Designing a minibinder against molybdopterin synthase

The target, the molybdopterin synthase catalytic subunit from Roseimaritima: MPTPDAPQPPVPTPQISVRLVDQPISLDELWGQIADEDCGAQLVFVGRTRRHTQSDETVAVTTELSYEAFRPMAVKELEKLLAEAAEKWPLRHLLGVHRLGDVPVGQASVAIALASPHRDACMQAMPWIMDQLKTRVPVWKQERFEDGSSEWIHP

The starting design, a 69-residue minibinder: DKEVLFKAKSELGYPIEVFRLGENTYLAALYSEKEDFPLYMLFDEDEVDFEEIIEEFEEAAKAYEEAER

This is the structural model for those sequences.
């Protein structure tokens, strides 16, 4: 087993960035932001609005989700979550973007982008991040349907 | 330029595809709907173990499903 006591060369500080946006999420920009010649792996998760069936007696077709947040807290909690991931895995870049406002079905509401020297850190961290994001980041959504009705969905 | 090297489905039914983009560069994608890929991994590797990639994506797919509900 390797010993953690051995002196090691300085490692880069992980770069963590969080944004809340009111416009469509640009995946091309995310890929560019986490590009690093010292990282042989990049992983991007994209969460998007999906159709839902509302009741047993009727089918309600979701047309969009409307996202709201207490913005300073949402940023702080997502930054904290990504920082915790960076303590657990050797990630070099961690980027979180959440779109607020009206997000049509099929468009991205959230994206998480990671980069690391090897793919194992990215692949291990992403499921943990996605699980924690659901419960910790104060972003809530209102589901809207074709019939004009709506329903708030607790995060 | 895009060459599909491997296709599979997760136990949850999500397509998983691996594409070759360069000499040692690969893109692995998993998507939960037919139109988009919700998880993309770009990586460099000398030798690719597709079964390992599939297992890693299986874990991610399960976490994605749990996060949805």

The site on the target included a strand running from G40 to R48, the adjoining R50, and a helical face from R119 to K134, with W31, V110 and K141 also contributing. All structures and changes in binding described here were predicted by computation, not measured. Each mutant was built on, and compared with, the best design up to that point, called the template. Swaps always refer to the binder.

1. A60V+R69W changed a helix position and the C-terminal residue of the starting design, which had no reliable pose and so no contacts to assign. Predicted affinity rose sharply, and this mutant became the template. V60 settled against the target's M126, P127 and M130, while W69 only grazed target R50, K134 and K141. Valine may have helped fill a hydrophobic patch, though neither swap was tested alone.

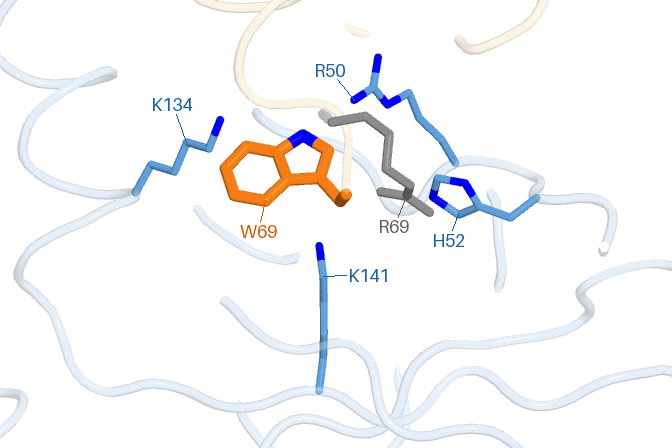
R69W near target R50, H52, K134 and K141, with the old binder overlaid on the new pose, the old side chain gray, the new one orange and target residues blue. Each close-up shows one of several predicted models, with close polar atoms joined by dashes; some don't hold up in repeat predictions, and the text doesn't count them.

2. F37S+F57Q replaced a strand phenylalanine lying against target R48 and a helix phenylalanine resting on target M123. The mutant ranked far worse and could no longer be placed with confidence. Trading both rings for polar groups probably removed too much hydrophobic surface.

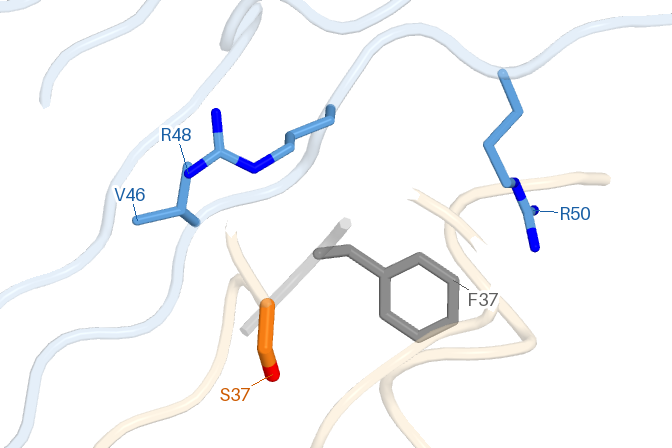
F37S overlaid on the earlier pose, with target V46, R48 and R50.

3. D36N+E65R altered loop residue D36, whose backbone hydrogen-bonded to target R48, and helix residue E65, which brushed target R50. The pair was predicted to be tolerated, without a gain, so the template stayed. N36 only skimmed R48 and R65 made no lasting contact, suggesting that neither original side chain was essential in this pose.

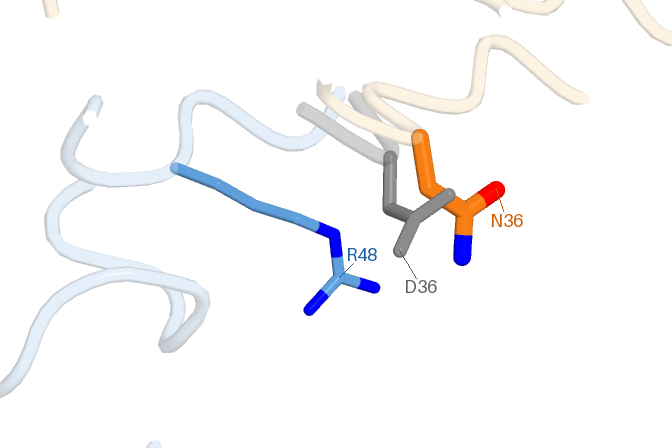
D36N beside target R48.

4. L39E+F43L changed two strand residues: L39 sat against target L43 and F45, and F43 against target A41 and R119. Predicted affinity fell steeply, and no dependable pose remained. Placing a charge against hydrophobic side chains was a likely cause, although losing the ring at 43 may also have mattered.

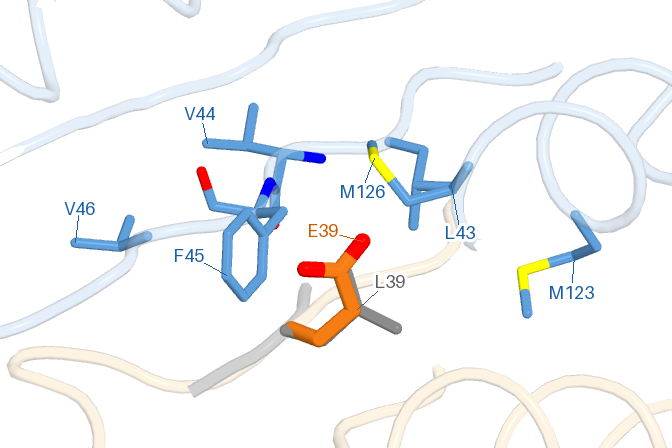
L39E overlaid on the earlier pose, with target L43 to V46, M123 and M126.

5. D44Y+Y64Q swapped a loop aspartate, joined backbone to backbone with target G40, and a helix tyrosine that leaned on target F45 and R50. The result ranked worse. Y44 kept the hydrogen bond and added contact with G40, but Q64 hardly reached target F45 and M130. The missing ring at 64 seemed the likelier problem.

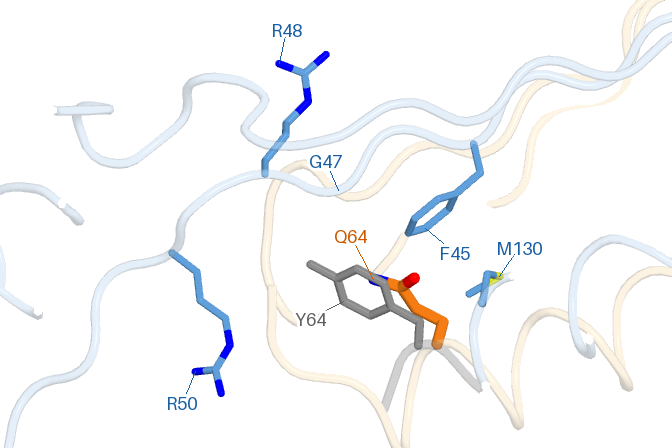
Y64Q near target F45, R48, R50 and M130.

6. F57T+Y64F changed the helix residues covering target M123 and target F45 and R50, respectively. It was predicted to be severely damaging, and the pose became uncertain. Since position 64 lost only a hydroxyl, suspicion fell on the small, polar threonine at 57, but the pairing left that unproven.

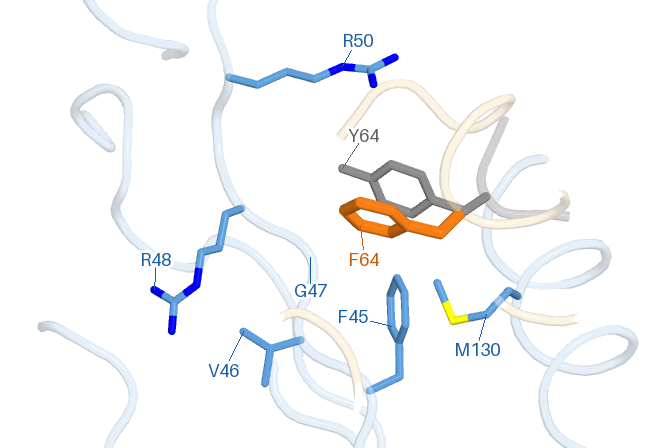
Y64F near target F45, R48, R50 and M130.

7. P38E+D44N replaced a strand proline in loose contact with target V44, F45, V46 and R48, plus the aspartate bonded to target G40. This ranked better and became the template. E38 formed a backbone hydrogen bond with V46 and a salt bridge with R48, while N44 preserved the G40 bond. Binder D36 also paired its backbone with R48. Proline has no backbone NH to donate, so replacing it plausibly let the strands pair further.

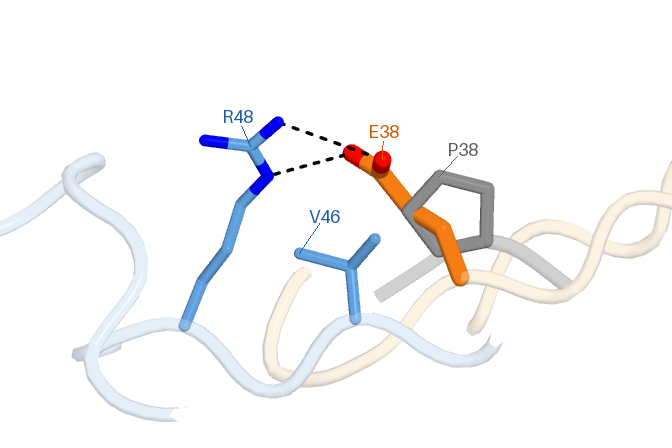
P38E alongside target V46 and R48.

8. I53Y+W69L altered helix residue I53, which touched target R119, and W69, by now nestled among target F45, V110, M130 and L133, with a backbone hydrogen bond to K141. The combination was computed to be unfavorable. Y53 gained a hydrogen bond to R119, but L69, though still touching M130 and L133, lost F45 and V110. Leucine was probably too small to span that pocket.

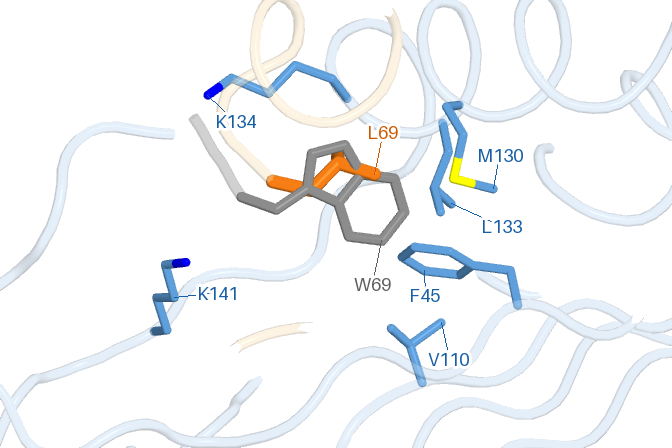
W69L among target F45, V110, M130, L133, K134 and K141.

9. F57R+A67R put arginines into the helix where F57 met target M123 and A67 touched target K134 and bonded to it through the backbone. Predicted affinity fell. R57 still lay against M123, and R67 formed a salt bridge with target D131 but lost the K134 contacts. The new ion pair apparently could not make up for losing these and the ring at 57.

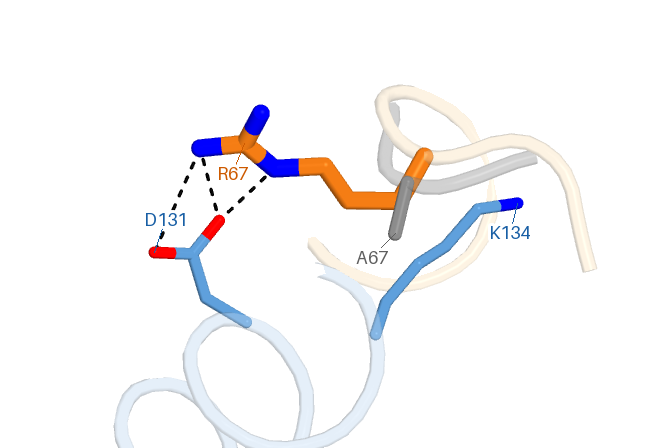
A67R near target D131 and K134.

10. F50Y+E56D changed two helix residues: F50 had no stable target contact, while E56 made a salt bridge with target R119 and touched M123. The swaps were predicted to improve binding and were carried forward. Y50 stayed off the target, and D56 retained both interactions despite nearing the like-charged target D120. Binder E47 gained contacts with target G40 and H118, as binder E45 lost R119. That rearrangement may have helped, but the contacts gave no clear explanation.

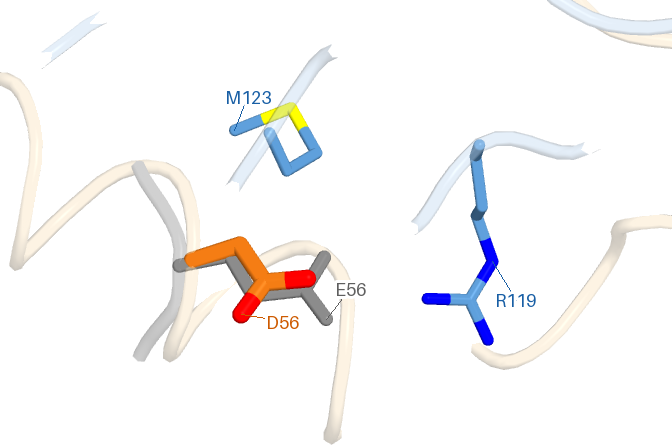
E56D with target R119 and M123.

11. L39F+Y64H enlarged the leucine against target L43 and F45 and replaced the tyrosine against target F45 and M130. This was predicted to impair binding. F39 reached F45 and M130 but left L43, and H64 kept the tyrosine's partners. Binder F37 and M41 lost their hold on target F45 and L43, respectively, so the bulkier residue at 39 may have disturbed its neighbors.

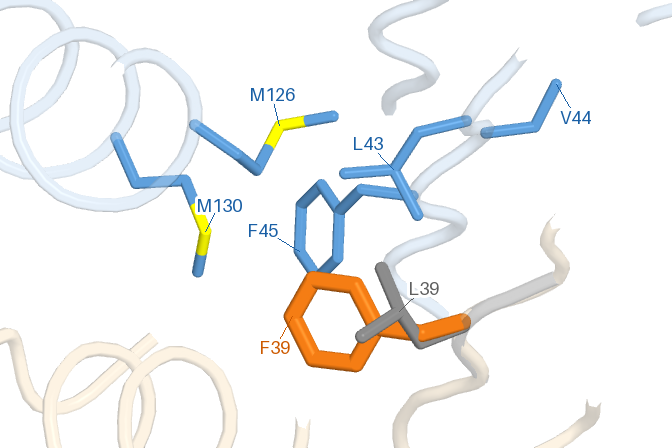
L39F near target L43, F45, M126 and M130.

12. L42R+E51D changed strand residue L42, which rested on target W31 and paired its backbone with target Q42, and helix residue E51, which had no persistent target contact. The ranking was about level, and the template was unchanged. R42 kept both interactions, perhaps because arginine's long stem can also lie against a ring, and D51 remained outside the interface.

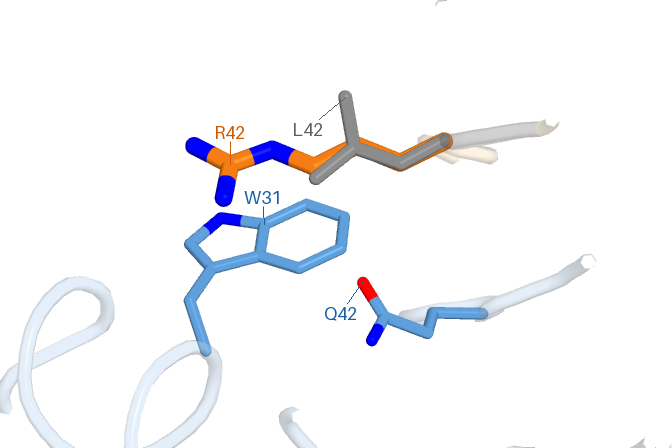
L42R beside target W31 and Q42.

13. E35G+L42R combined the same swap at 42 with removal of a loop side chain that lightly touched target R48, T49 and R50. Predicted affinity hardly moved, and neither swap was kept. G35 remained peripheral and R42 added a hydrogen bond to target Q42. Contacts gained by binder F43 and E45 may have offset those lost by E47.

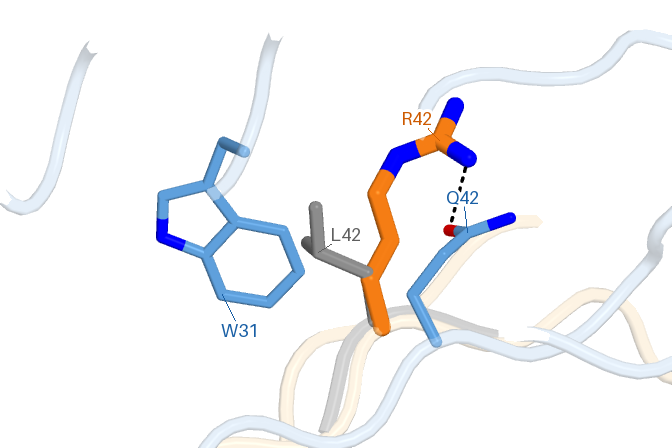
L42R with target W31 and Q42.

14. L42R+E68N again replaced the leucine on target W31, this time along with a loop glutamate whose backbone bonded to target K134. The mutant was computed to be roughly neutral and was not adopted. R42 held the leucine's contacts, while N68 merely brushed K134, suggesting that this particular bond contributed little.

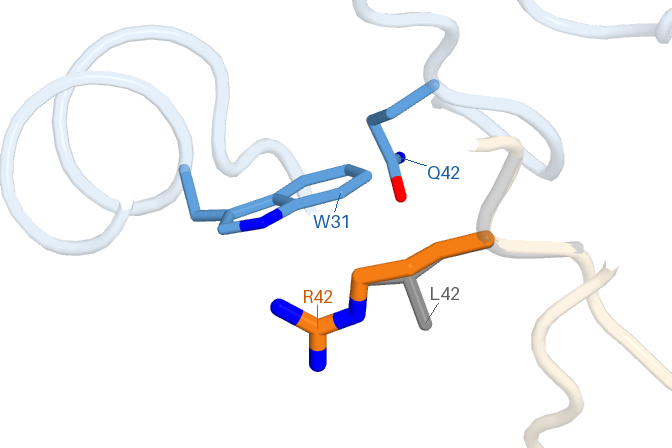
L42R next to target W31 and Q42.

15. Y40H+L42R changed both strand residues lying on target W31, whose backbones paired with target V44 and Q42, respectively. It ranked about even with the template, which stayed in place. H40 and R42 preserved all of these contacts. Backbone pairing seemed to matter more here than the exact side chains.

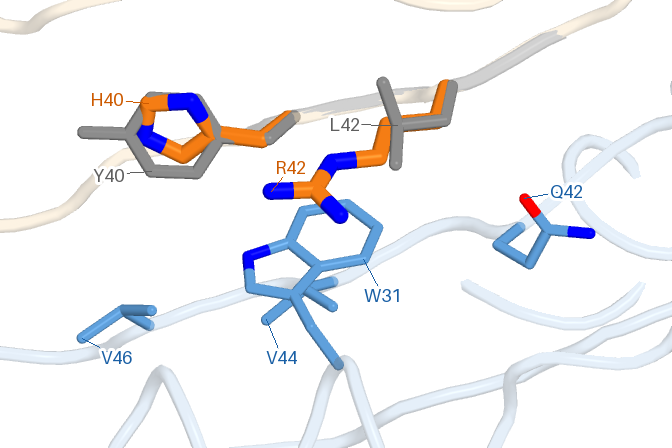
Y40H+L42R with target W31, Q42, V44 and V46.

16. K9I+A67M replaced K9, a first-strand residue with no regular target contact, and A67, whose backbone bonded to target K134. The pair was predicted to be advantageous and became the template. I9 stayed clear of the target, while M67 kept the bond and spread over target M130 and D131. That added packing was the likelier source of the gain, although an effect of I9 on the fold could not be excluded.

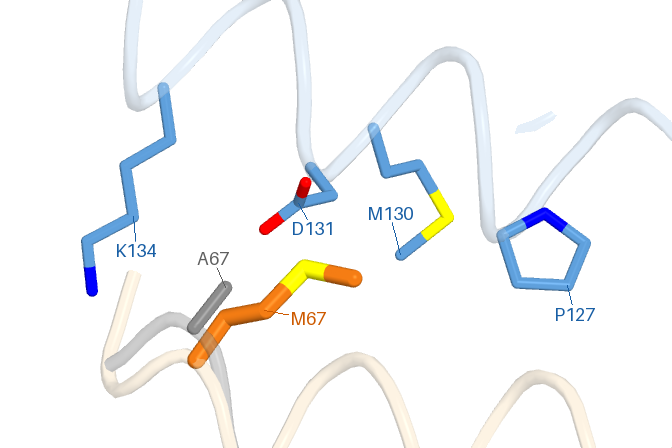
A67M near target P127, M130, D131 and K134.

17. E35D+M67R shortened the loop glutamate at the edge of target R48, T49 and R50, and replaced the methionine on target M130 and D131. The mutant ranked worse and was dropped. D35 just grazed R48, and R67 kept the K134 bond and made a salt bridge with D131 but lost M130. As in mutant 9, arginine at 67 seemed a poor trade despite its ion pair.

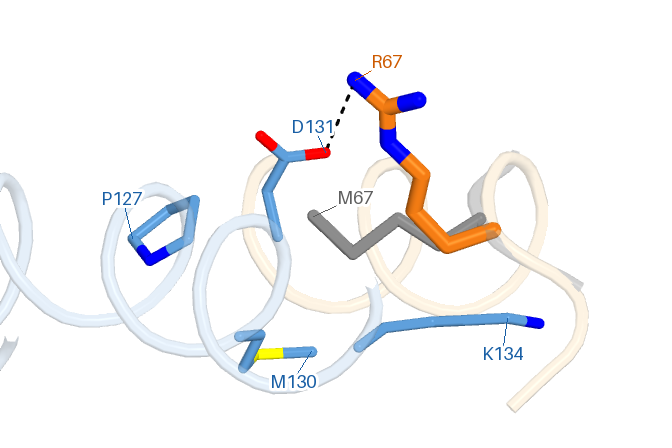
M67R near target P127, M130, D131 and K134.

The best design overall was mutant 16, which carried K9I, P38E, D44N, F50Y, E56D, A60V, A67M and R69W. It ranked far better than the start and had a confidently predicted interface.

Its sequence: DKEVLFKAISELGYPIEVFRLGENTYLAALYSEKEDFELYMLFNEDEVDYEEIIEDFEEVAKAYEEMEW

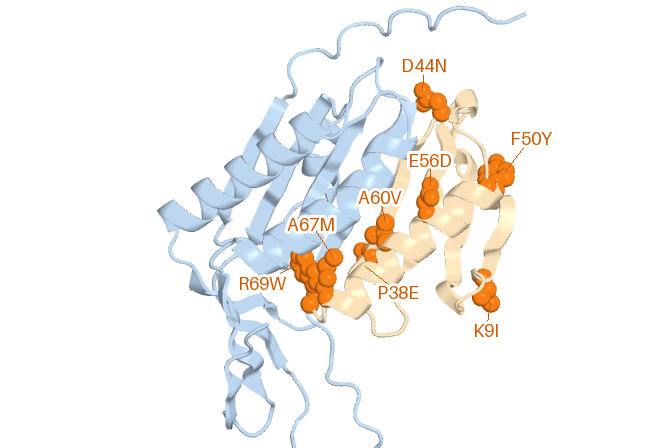
The final complex, with the target pale blue, the binder pale orange and side chains that differ from the start as orange spheres.

For this target, the predictions favored a binder that paired with the exposed strand and covered the neighboring hydrophobic face. Binder positions 36, 38, 40, 42 and 44 made backbone hydrogen bonds to target R48, V46, V44, Q42 and G40. Glutamate suited 38, while 40 tolerated histidine and 42 arginine.

The favored hydrophobic set was F37 on target F45, L39 on L43 and F45, F57 on M123, V60 on P127 and M130, Y64 on F45 and M130, M67 on M130, and W69 in the pocket formed by F45, V110, M130 and L133. Around it, acidic side chains met the target's arginines: D36 with R50, E38 with R48, and E52 and D56 with R119.

The predictions argued against proline at 38, glutamate or phenylalanine at 39, polar residues at 37 and 57, replacing the tyrosine at 64, arginine at 67 and leucine at 69. Every swap was tested with a partner, so these preferences remain inferences, but an extra salt bridge or hydrogen bond repeatedly failed to compensate for lost hydrophobic packing.